# Design review of a nanobody against an IS30 family transposase

The nanobody covered a largely helical surface of the IS30 family transposase from Candidatus Microthrix sp., where aromatic and acidic side chains lay among small and aliphatic residues. All structures and binding effects described here were computed and would need experiments to confirm them.

Target sequence, possibly one domain of the protein: MSAIGHWEGELIIGARNQSAALTLVERSSGLQLAYQLPNDYQADRVIEVLVRWLQDTPAEMCQSLTWDRGTEMAHWEVLANGWGLPVFFCDPHAPWQRPKNENSNRQLRFWFPKGTDLRDYSQADYDHACGVLNAQPRRQYGLQSAGERYAGALACADR

Starting nanobody and first baseline: EVQLVESGGGLVQPGGSLRLSCAASGYTFSTYTEGWYRQAPGKGREFVAAILYRGLAGYADSVKGRFTISRDNSKNTVYLQMNSLRAEDTAVYYCAAIGSRVSVYTYWGQGTQVTVSS

The two are predicted to dock like this:
Amino acid sequence: MSAIGHWEGELIIGARNQSAALTLVERSSGLQLAYQLPNDYQADRVIEVLVRWLQDTPAEMCQSLTWDRGTEMAHWEVLANGWGLPVFFCDPHAPWQRPKNENSNRQLRFWFPKGTDLRDYSQADYDHACGVLNAQPRRQYGLQSAGERYAGALACADR
Amino acid sequence: EVQLVESGGGLVQPGGSLRLSCAASGYTFSTYTEGWYRQAPGKGREFVAAILYRGLAGYADSVKGRFTISRDNSKNTVYLQMNSLRAEDTAVYYCAAIGSRVSVYTYWGQGTQVTVSS
């Protein structure tokens, strides 16, 4: 049994700091999600995407969100007070506390390189790239994929 | 029912070439990501290449510049052109149909053997 529903979130930044994509990693499984931010990545747009993520995610998988600090999360209280989701902010001097997020972001950059405008990729592009990442057998998980671990954890939560 | 059938494997000398094919049926091919994975004896299955539904391709570092993935949506077929083969490329190669986002429903073929030997 593992603690499910604890997510780590951050933005990955596109060319000339003009664009971003919102990334989320479920900590127990390693499942990666990514979201288009088509206009800008100010706090209003970030919170709109996070509310959609909550609406689309099973309640058992909505236990907490940890975010790297930034002004893009200025509206974090919408999640905490409006949706009952605890939000935590990382210690900026402890990057080793988020090694899964670092690896997942490197792999996402494989499909969406630095120097590109991240607004030019559709949500379907992000979904399919995440599908490849989430299907990858991982030696640290006994050759299970993150997708398999996520589905197994969710099925166990239903009992 | 989803079926993925690989072909084109065989024995080849170092430096040689092979082209693998994977014929797909039982799903809407044009909306899936297609991938190739390989498994050497005593090792886990590892990523080789994938091609997204609209044609963006990605490769493992070990095969970049030597392997090319492509797809033909009119024939429901994905290909892997393997050039400059090395002994370390010896493995069973598997075709995969990969779902978006969570990928709970990844489908696998039965595999085709590629052996690179003098």

Numbering ran sequentially along each chain rather than following an antibody scheme. Each variant was built on the baseline, the best design up to that point, and compared with it.

1. The substitution p.Ser103Thr altered a CDR3 serine that hydrogen-bonded to the backbone of target Gly131 and lay against that residue and target Ala135. Carrying it, the binder was predicted to attach less firmly. No reliable bound arrangement emerged, but the added methyl group may have crowded a close approach to the helix.

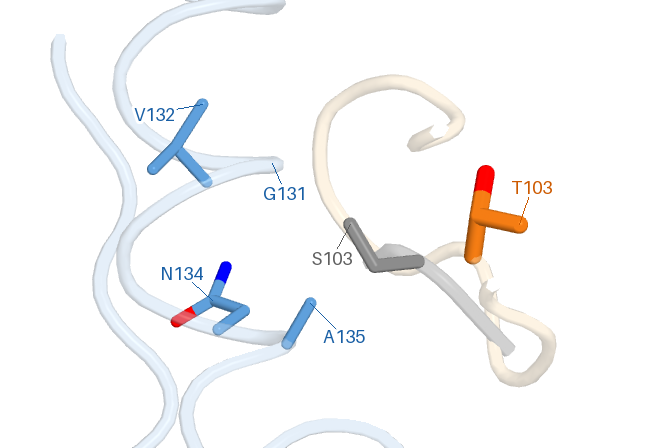
The p.Ser103Thr site, with the old side chain gray, the new one orange, and target Gly131, Val132, Asn134 and Ala135 blue. Each close-up shows one of several predicted models, with close polar atoms joined by dashes; the text counts only contacts that most of the models share.

2. In CDR2, p.Leu56Arg replaced a leucine resting against target Trp111. The prediction was a much worse binder. The complex could not be placed with confidence; a long, charged side chain was probably a poor replacement at this hydrophobic contact.

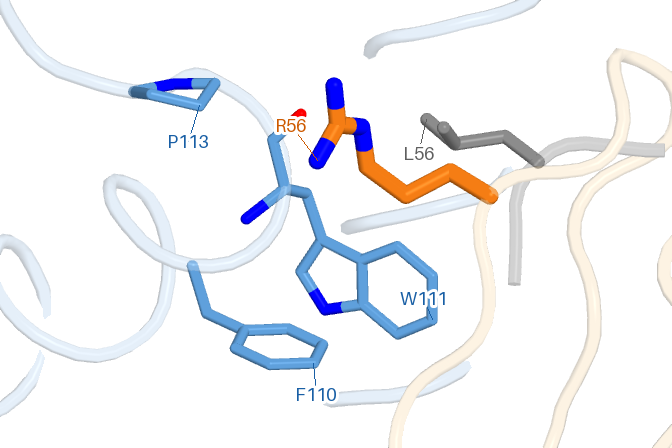
The p.Leu56Arg site with target Phe110, Trp111 and Pro113.

3. The variant p.Leu52Tyr + p.Gly99Thr changed a CDR2 leucine that contacted target Trp111 and His128, and a CDR3 glycine that grazed target Gly131. Taken together, the substitutions were predicted to disfavor binding. The new contacts were uncertain. Both added bulk near the target, so either could have caused crowding.

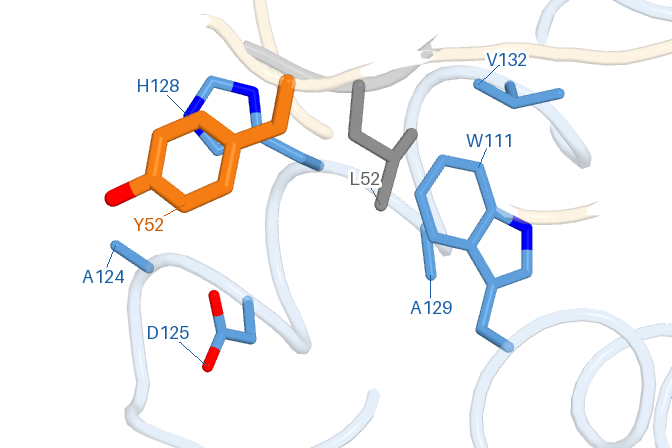
The p.Leu52Tyr site with target Trp111, Asp125, His128 and Ala129.

4. In CDR1, p.Thr33Ser replaced a threonine that hydrogen-bonded to target His128 and leaned on target Val132. Compared with the baseline, the variant showed a gain in predicted affinity, and it became the new baseline. Serine kept the hydrogen bond and gave up the valine contact, suggesting that the hydroxyl was the useful part and the methyl group fitted awkwardly.

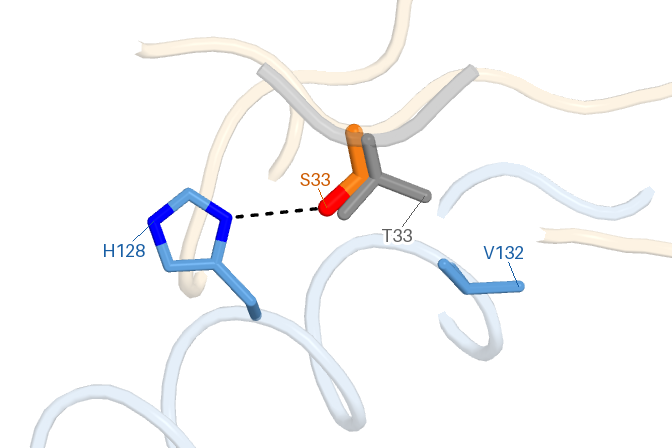
The p.Thr33Ser site with target His128 and Val132.

5. The variant p.Arg101Lys + p.Thr106Asp altered CDR3. The arginine formed a salt bridge with target Asp127, hydrogen-bonded to target Tyr35, made backbone hydrogen bonds with target Asp127 and Asn134, and touched target Leu33; the threonine only brushed target Ala135. Given both substitutions, binding was expected to be greatly diminished. No dependable complex resulted. Lysine probably could not reproduce the bonding of arginine's broad guanidinium group, although the new aspartate may also have hurt.

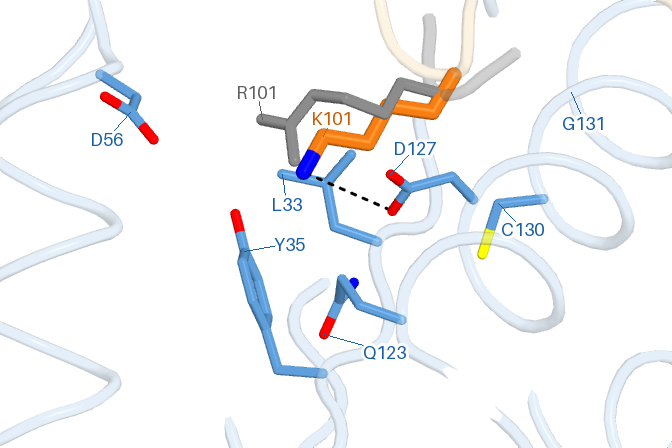
The p.Arg101Lys site with target Leu33, Tyr35 and Asp127.

6. The substitution p.Leu52Thr shortened the CDR2 leucine, which now lay against target Trp111, His128 and Ala129. Carrying it, the binder was predicted to attach far less firmly. Its position on the target was unresolved, but a smaller, more polar side chain plausibly left this hydrophobic site underfilled.

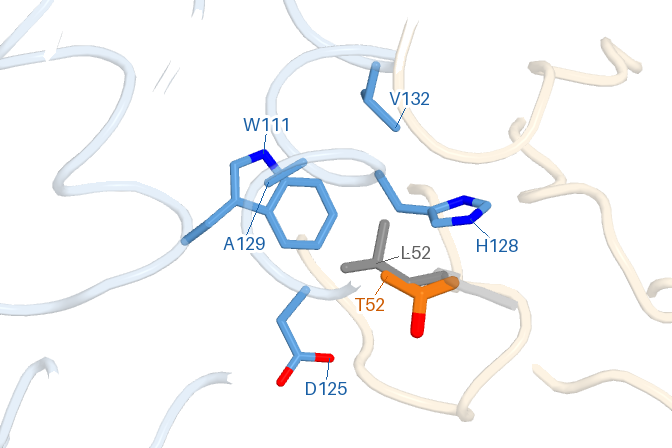
The p.Leu52Thr variant laid onto the baseline pose, with target Trp111, His128 and Ala129.

7. The variant p.Thr31Asp + p.Thr106Val replaced a CDR1 threonine that grazed target His128 and a CDR3 threonine that grazed target Ala135. The prediction was a better binder, and both substitutions entered the baseline. Binder Asp31 remained peripheral, while binder Val106 settled against target Ala135. In the binder's framework, Arg45 gained a backbone hydrogen bond with target Gln136, and Phe47 met target Trp111 and Val132. Binder Arg54 lost its salt bridge to target Asp125, and binder Ile98 its contact with target Gly131. Exchanging a hydroxyl for a methyl beside alanine may have helped, but neither substitution was tested alone.

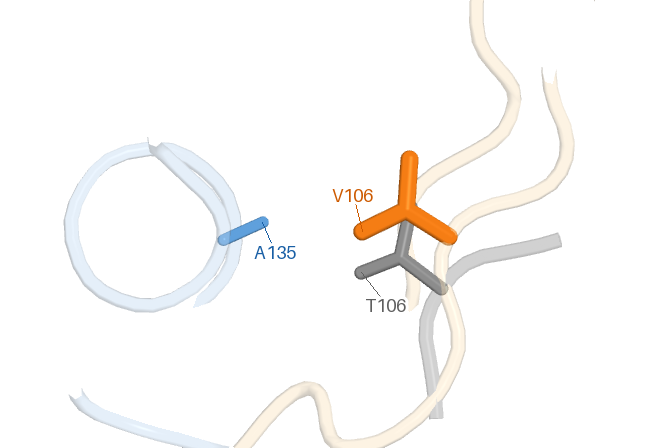
The p.Thr106Val site with target Ala135.

8. In CDR1, p.Tyr32Arg + p.Ser33Trp replaced a tyrosine with no consistent target contact and the serine hydrogen-bonded to target His128. Taken together, they were predicted to disfavor binding strongly. The bound geometry was uncertain. Tryptophan removed the hydroxyl and was probably too large where serine had outperformed threonine, though the arginine's share was unknown.

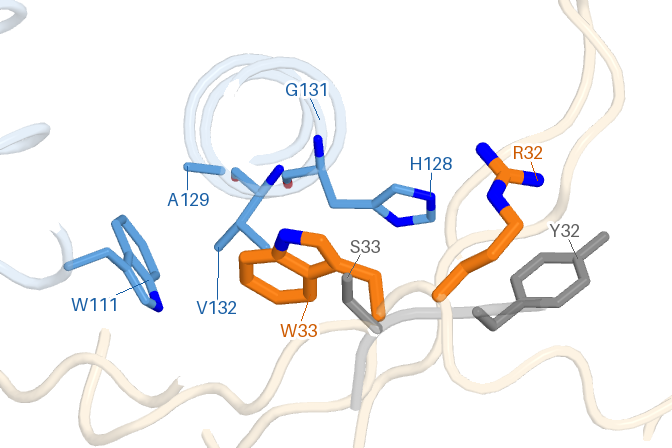
The p.Tyr32Arg + p.Ser33Trp variant laid onto the baseline pose, with target Trp111, His128 and Val132.

9. In CDR3, p.Ser103Glu + p.Val106Tyr changed the serine bonded to the backbone of target Gly131 and the valine against target Ala135. Compared with the baseline, the variant showed a loss of predicted affinity. The glutamate found no lasting partner, whereas the tyrosine touched target Ala135 and Glu148 and hydrogen-bonded to target Ser145 and Glu148. Binder Val104 shifted from target Ala151 to target Gly147 and Glu148. Losing the serine's close fit may have outweighed the added contacts, although the effects could not be separated.

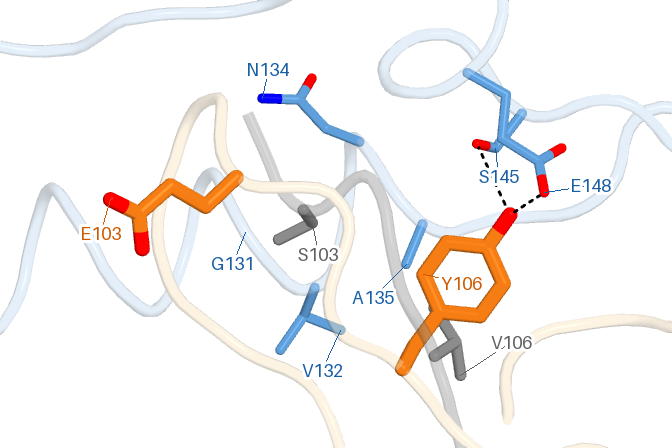
The p.Ser103Glu + p.Val106Tyr sites with target Gly131, Ala135, Ser145 and Glu148.

10. The substitution p.Arg54Glu reversed the charge of a CDR2 residue in light contact with target Ser122, Ala124 and Asp125. Given this change, binding was expected to be diminished. The glutamate touched target Ala124 and hydrogen-bonded to target His128, but sat near the negative charge of target Asp125. Binder Ser33 lost its own bond to that histidine, and some framework contacts disappeared. Charge repulsion was a likely cause.

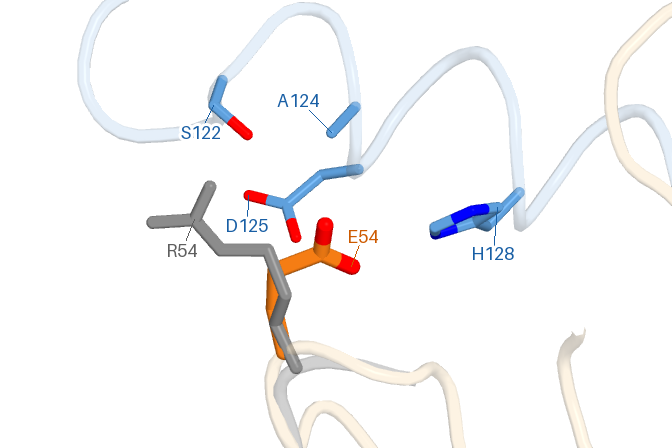
The p.Arg54Glu site with target Ser122, Ala124, Asp125 and His128.

11. In CDR2, p.Gly58Tyr replaced a glycine that skimmed target Phe110 and Trp111. Carrying it, the binder was predicted to attach much less firmly. No trustworthy placement was found. Glycine's lack of a side chain may have left room for the target's aromatic rings that tyrosine took away.

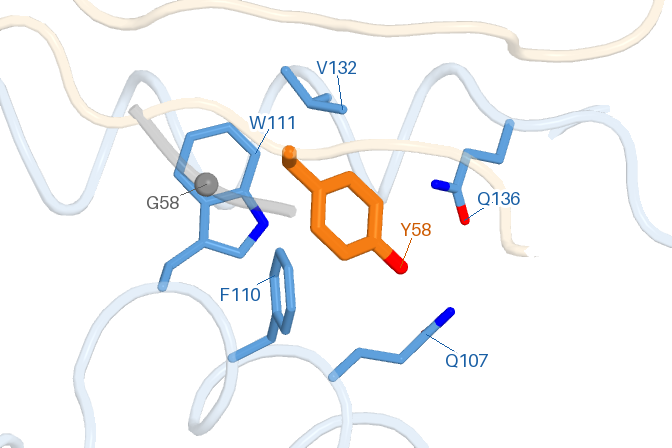
The p.Gly58Tyr site with target Gln107, Phe110 and Trp111.

12. The substitution p.Leu52Phe changed the CDR2 leucine seated among target Trp111, Asp125, His128 and Ala129. The prediction was a worse binder. Phenylalanine retained only target Asp125 and His128. Binder Ala50 also lost its backbone hydrogen bond with target Trp111, and binder Tyr53 its contacts with target Ala124 and His128. The rigid ring apparently unsettled the loop, so hydrophobicity alone seemed insufficient.

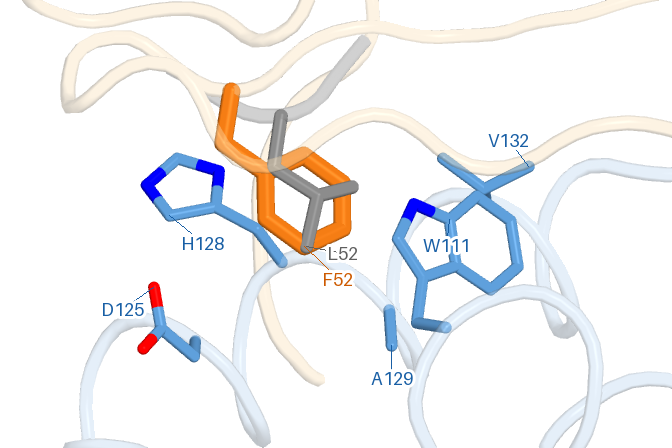
The p.Leu52Phe site with target Trp111, Asp125, His128 and Ala129.

13. The substitution p.Leu56Phe replaced the CDR2 leucine that now contacted target Trp111, Phe112, Tyr121 and Asp125. Taken on its own, it was predicted to disfavor binding. The ring kept target Tyr121 and Asp125 but lost the others, and binder Phe47 and Ala50 also lost interactions with target Trp111. Binder Arg54 regained its salt bridge. Leucine's branched shape probably fitted this aromatic patch better than a flat ring.

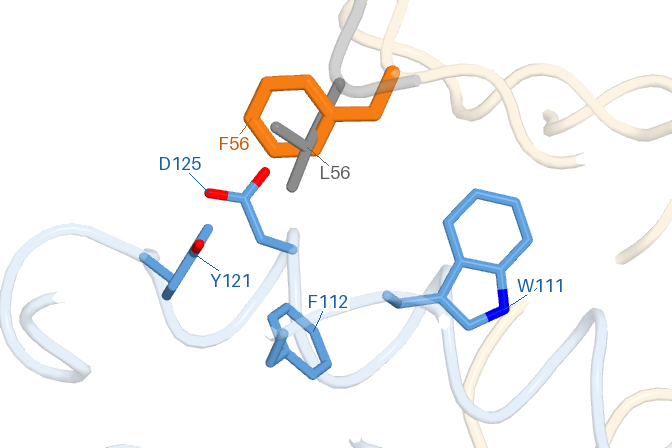
The p.Leu56Phe site with target Trp111, Phe112, Tyr121 and Asp125.

14. The substitution p.Leu52Val shortened the CDR2 side chain touching target Trp111, Asp125, His128 and Ala129. Compared with the baseline, the variant showed a large loss of predicted affinity. Valine reached only target Trp111 and His128, and binder Phe47 left target Phe110 and Trp111, although the salt bridge from binder Arg54 returned. Like threonine, valine branches close to the backbone and probably lacked the reach to fill the site.

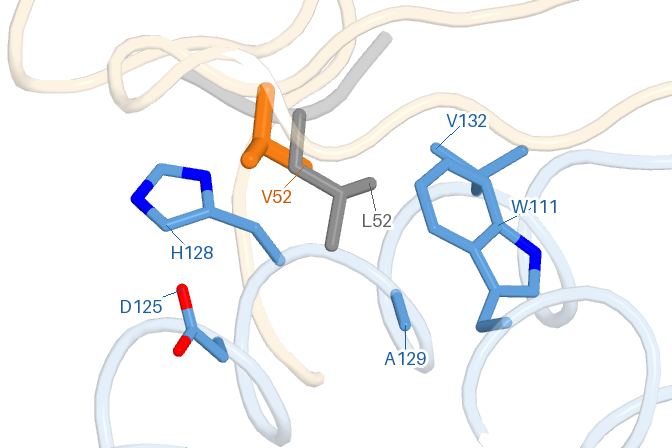
The p.Leu52Val site with target Trp111, Asp125, His128 and Ala129.

15. The variant p.Gly58Tyr + p.Ser100Asp changed the CDR2 glycine near target Phe110 and Trp111, and a CDR3 serine lying against target Asp127 and His128. Given the pair, binding was expected to be greatly diminished. Its contacts could not be assigned reliably. The tyrosine alone had produced a large predicted loss, so any repulsion between the new aspartate and target Asp127 remained conjecture.

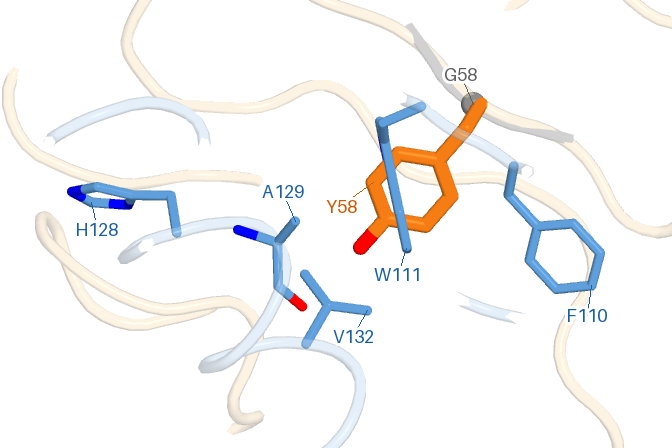
The p.Gly58Tyr site, with the variant laid onto the baseline pose, beside target Phe110 and Trp111.

16. In CDR2, p.Tyr59Trp enlarged a residue that only brushed target Phe110. Carrying it, the binder was predicted to attach about as firmly as before, and the baseline was kept. Tryptophan made the same marginal contact, suggesting that ring size mattered little at this edge of the interface.

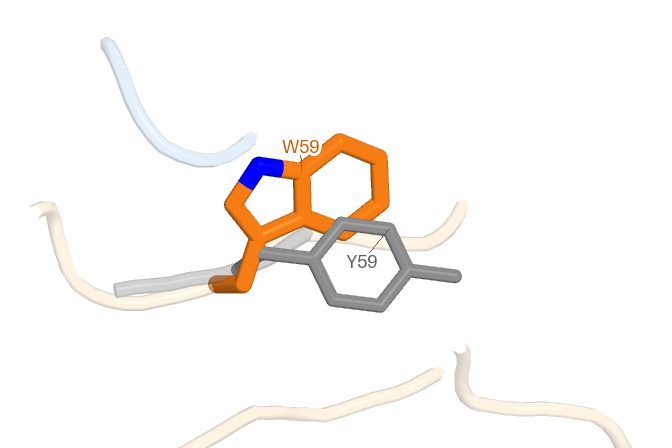
The p.Tyr59Trp site, with no target residue close enough to be drawn.

17. The variant p.Tyr59Lys + p.Ser100Arg replaced the CDR2 tyrosine grazing target Phe110 and the CDR3 serine against target Asp127 and His128. The prediction was a worse binder. Lysine stayed peripheral, while arginine kept the serine's contacts and added a salt bridge to target Asp127. Binder Arg54 also regained its salt bridge, but binder Phe47 traded target Trp111 and Val132 for target Gln136, with which binder Arg45 lost its hydrogen bond. The framework shift may have cost more than the charge pairs supplied; which substitution caused it was unclear.

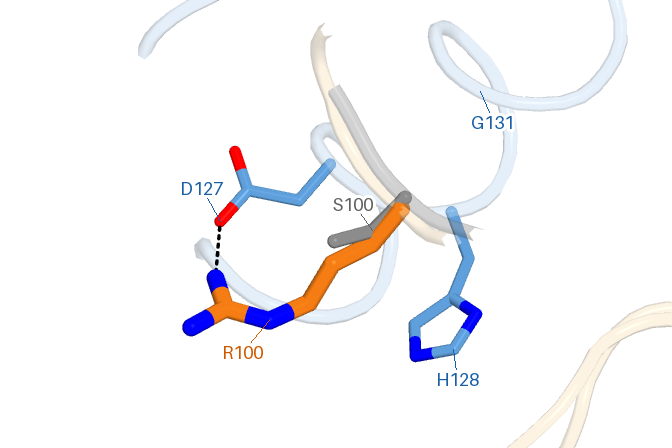
The p.Ser100Arg site with target Asp127, His128 and Gly131.

18. In CDR2, p.Tyr53Pro replaced a tyrosine resting on target Ala124 and His128. Taken on its own, it was predicted to favor binding, and it joined the baseline. Proline touched only target His128, so the contacts did not explain the gain. Its restricted backbone may have steadied the loop in a suitable shape.

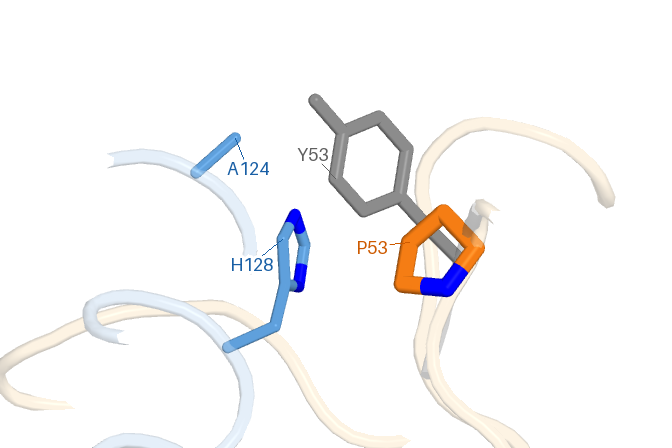
The p.Tyr53Pro site with target Ala124 and His128.

The best design overall carried p.Thr31Asp + p.Thr33Ser + p.Tyr53Pro + p.Thr106Val. It was predicted to bind far better than the starting nanobody, and its interface was modelled with confidence.

Final sequence: EVQLVESGGGLVQPGGSLRLSCAASGYTFSDYSEGWYRQAPGKGREFVAAILPRGLAGYADSVKGRFTISRDNSKNTVYLQMNSLRAEDTAVYYCAAIGSRVSVYVYWGQGTQVTVSS

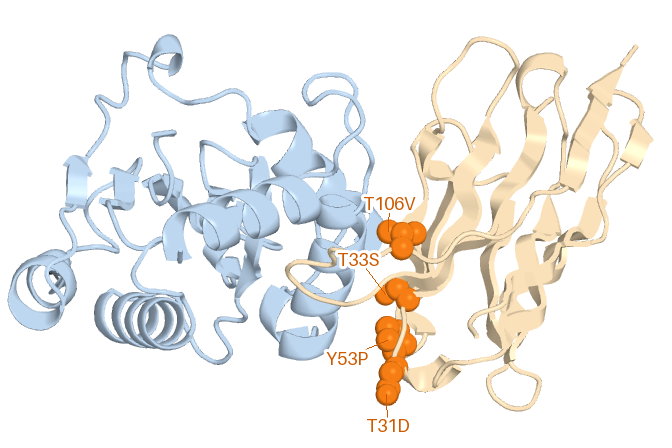
The whole final complex, with the target pale blue, the binder pale orange, and side chains that differ from the start as orange spheres.

The predictions favored a close fit along the target helix from Asp125 to Ala135 and against the aromatic patch around target Trp111. In CDR2, that meant leucine at binder positions 52 and 56: shorter or aromatic replacements fared worse at 52, as did charged or aromatic ones at 56. Proline was preferred to tyrosine at 53, and glycine to tyrosine at 58. Binder Phe47, Ala50, Ile98, Val102 and Val104 supplied further nonpolar contacts but were never varied.

Elsewhere on the binder, the predictions favored small hydroxyl side chains at 33 and 103, where serines bonded to target His128 and the backbone of target Gly131. Binder Arg101 carried the polar network around target Asp127, and a compact hydrophobic valine at binder position 106 suited target Ala135, although both positions were changed only in pairs. The predictions argued against an acid near target Asp125, added bulk at the close approaches, and new salt bridges or hydrogen bonds gained at the expense of the packing around target Trp111.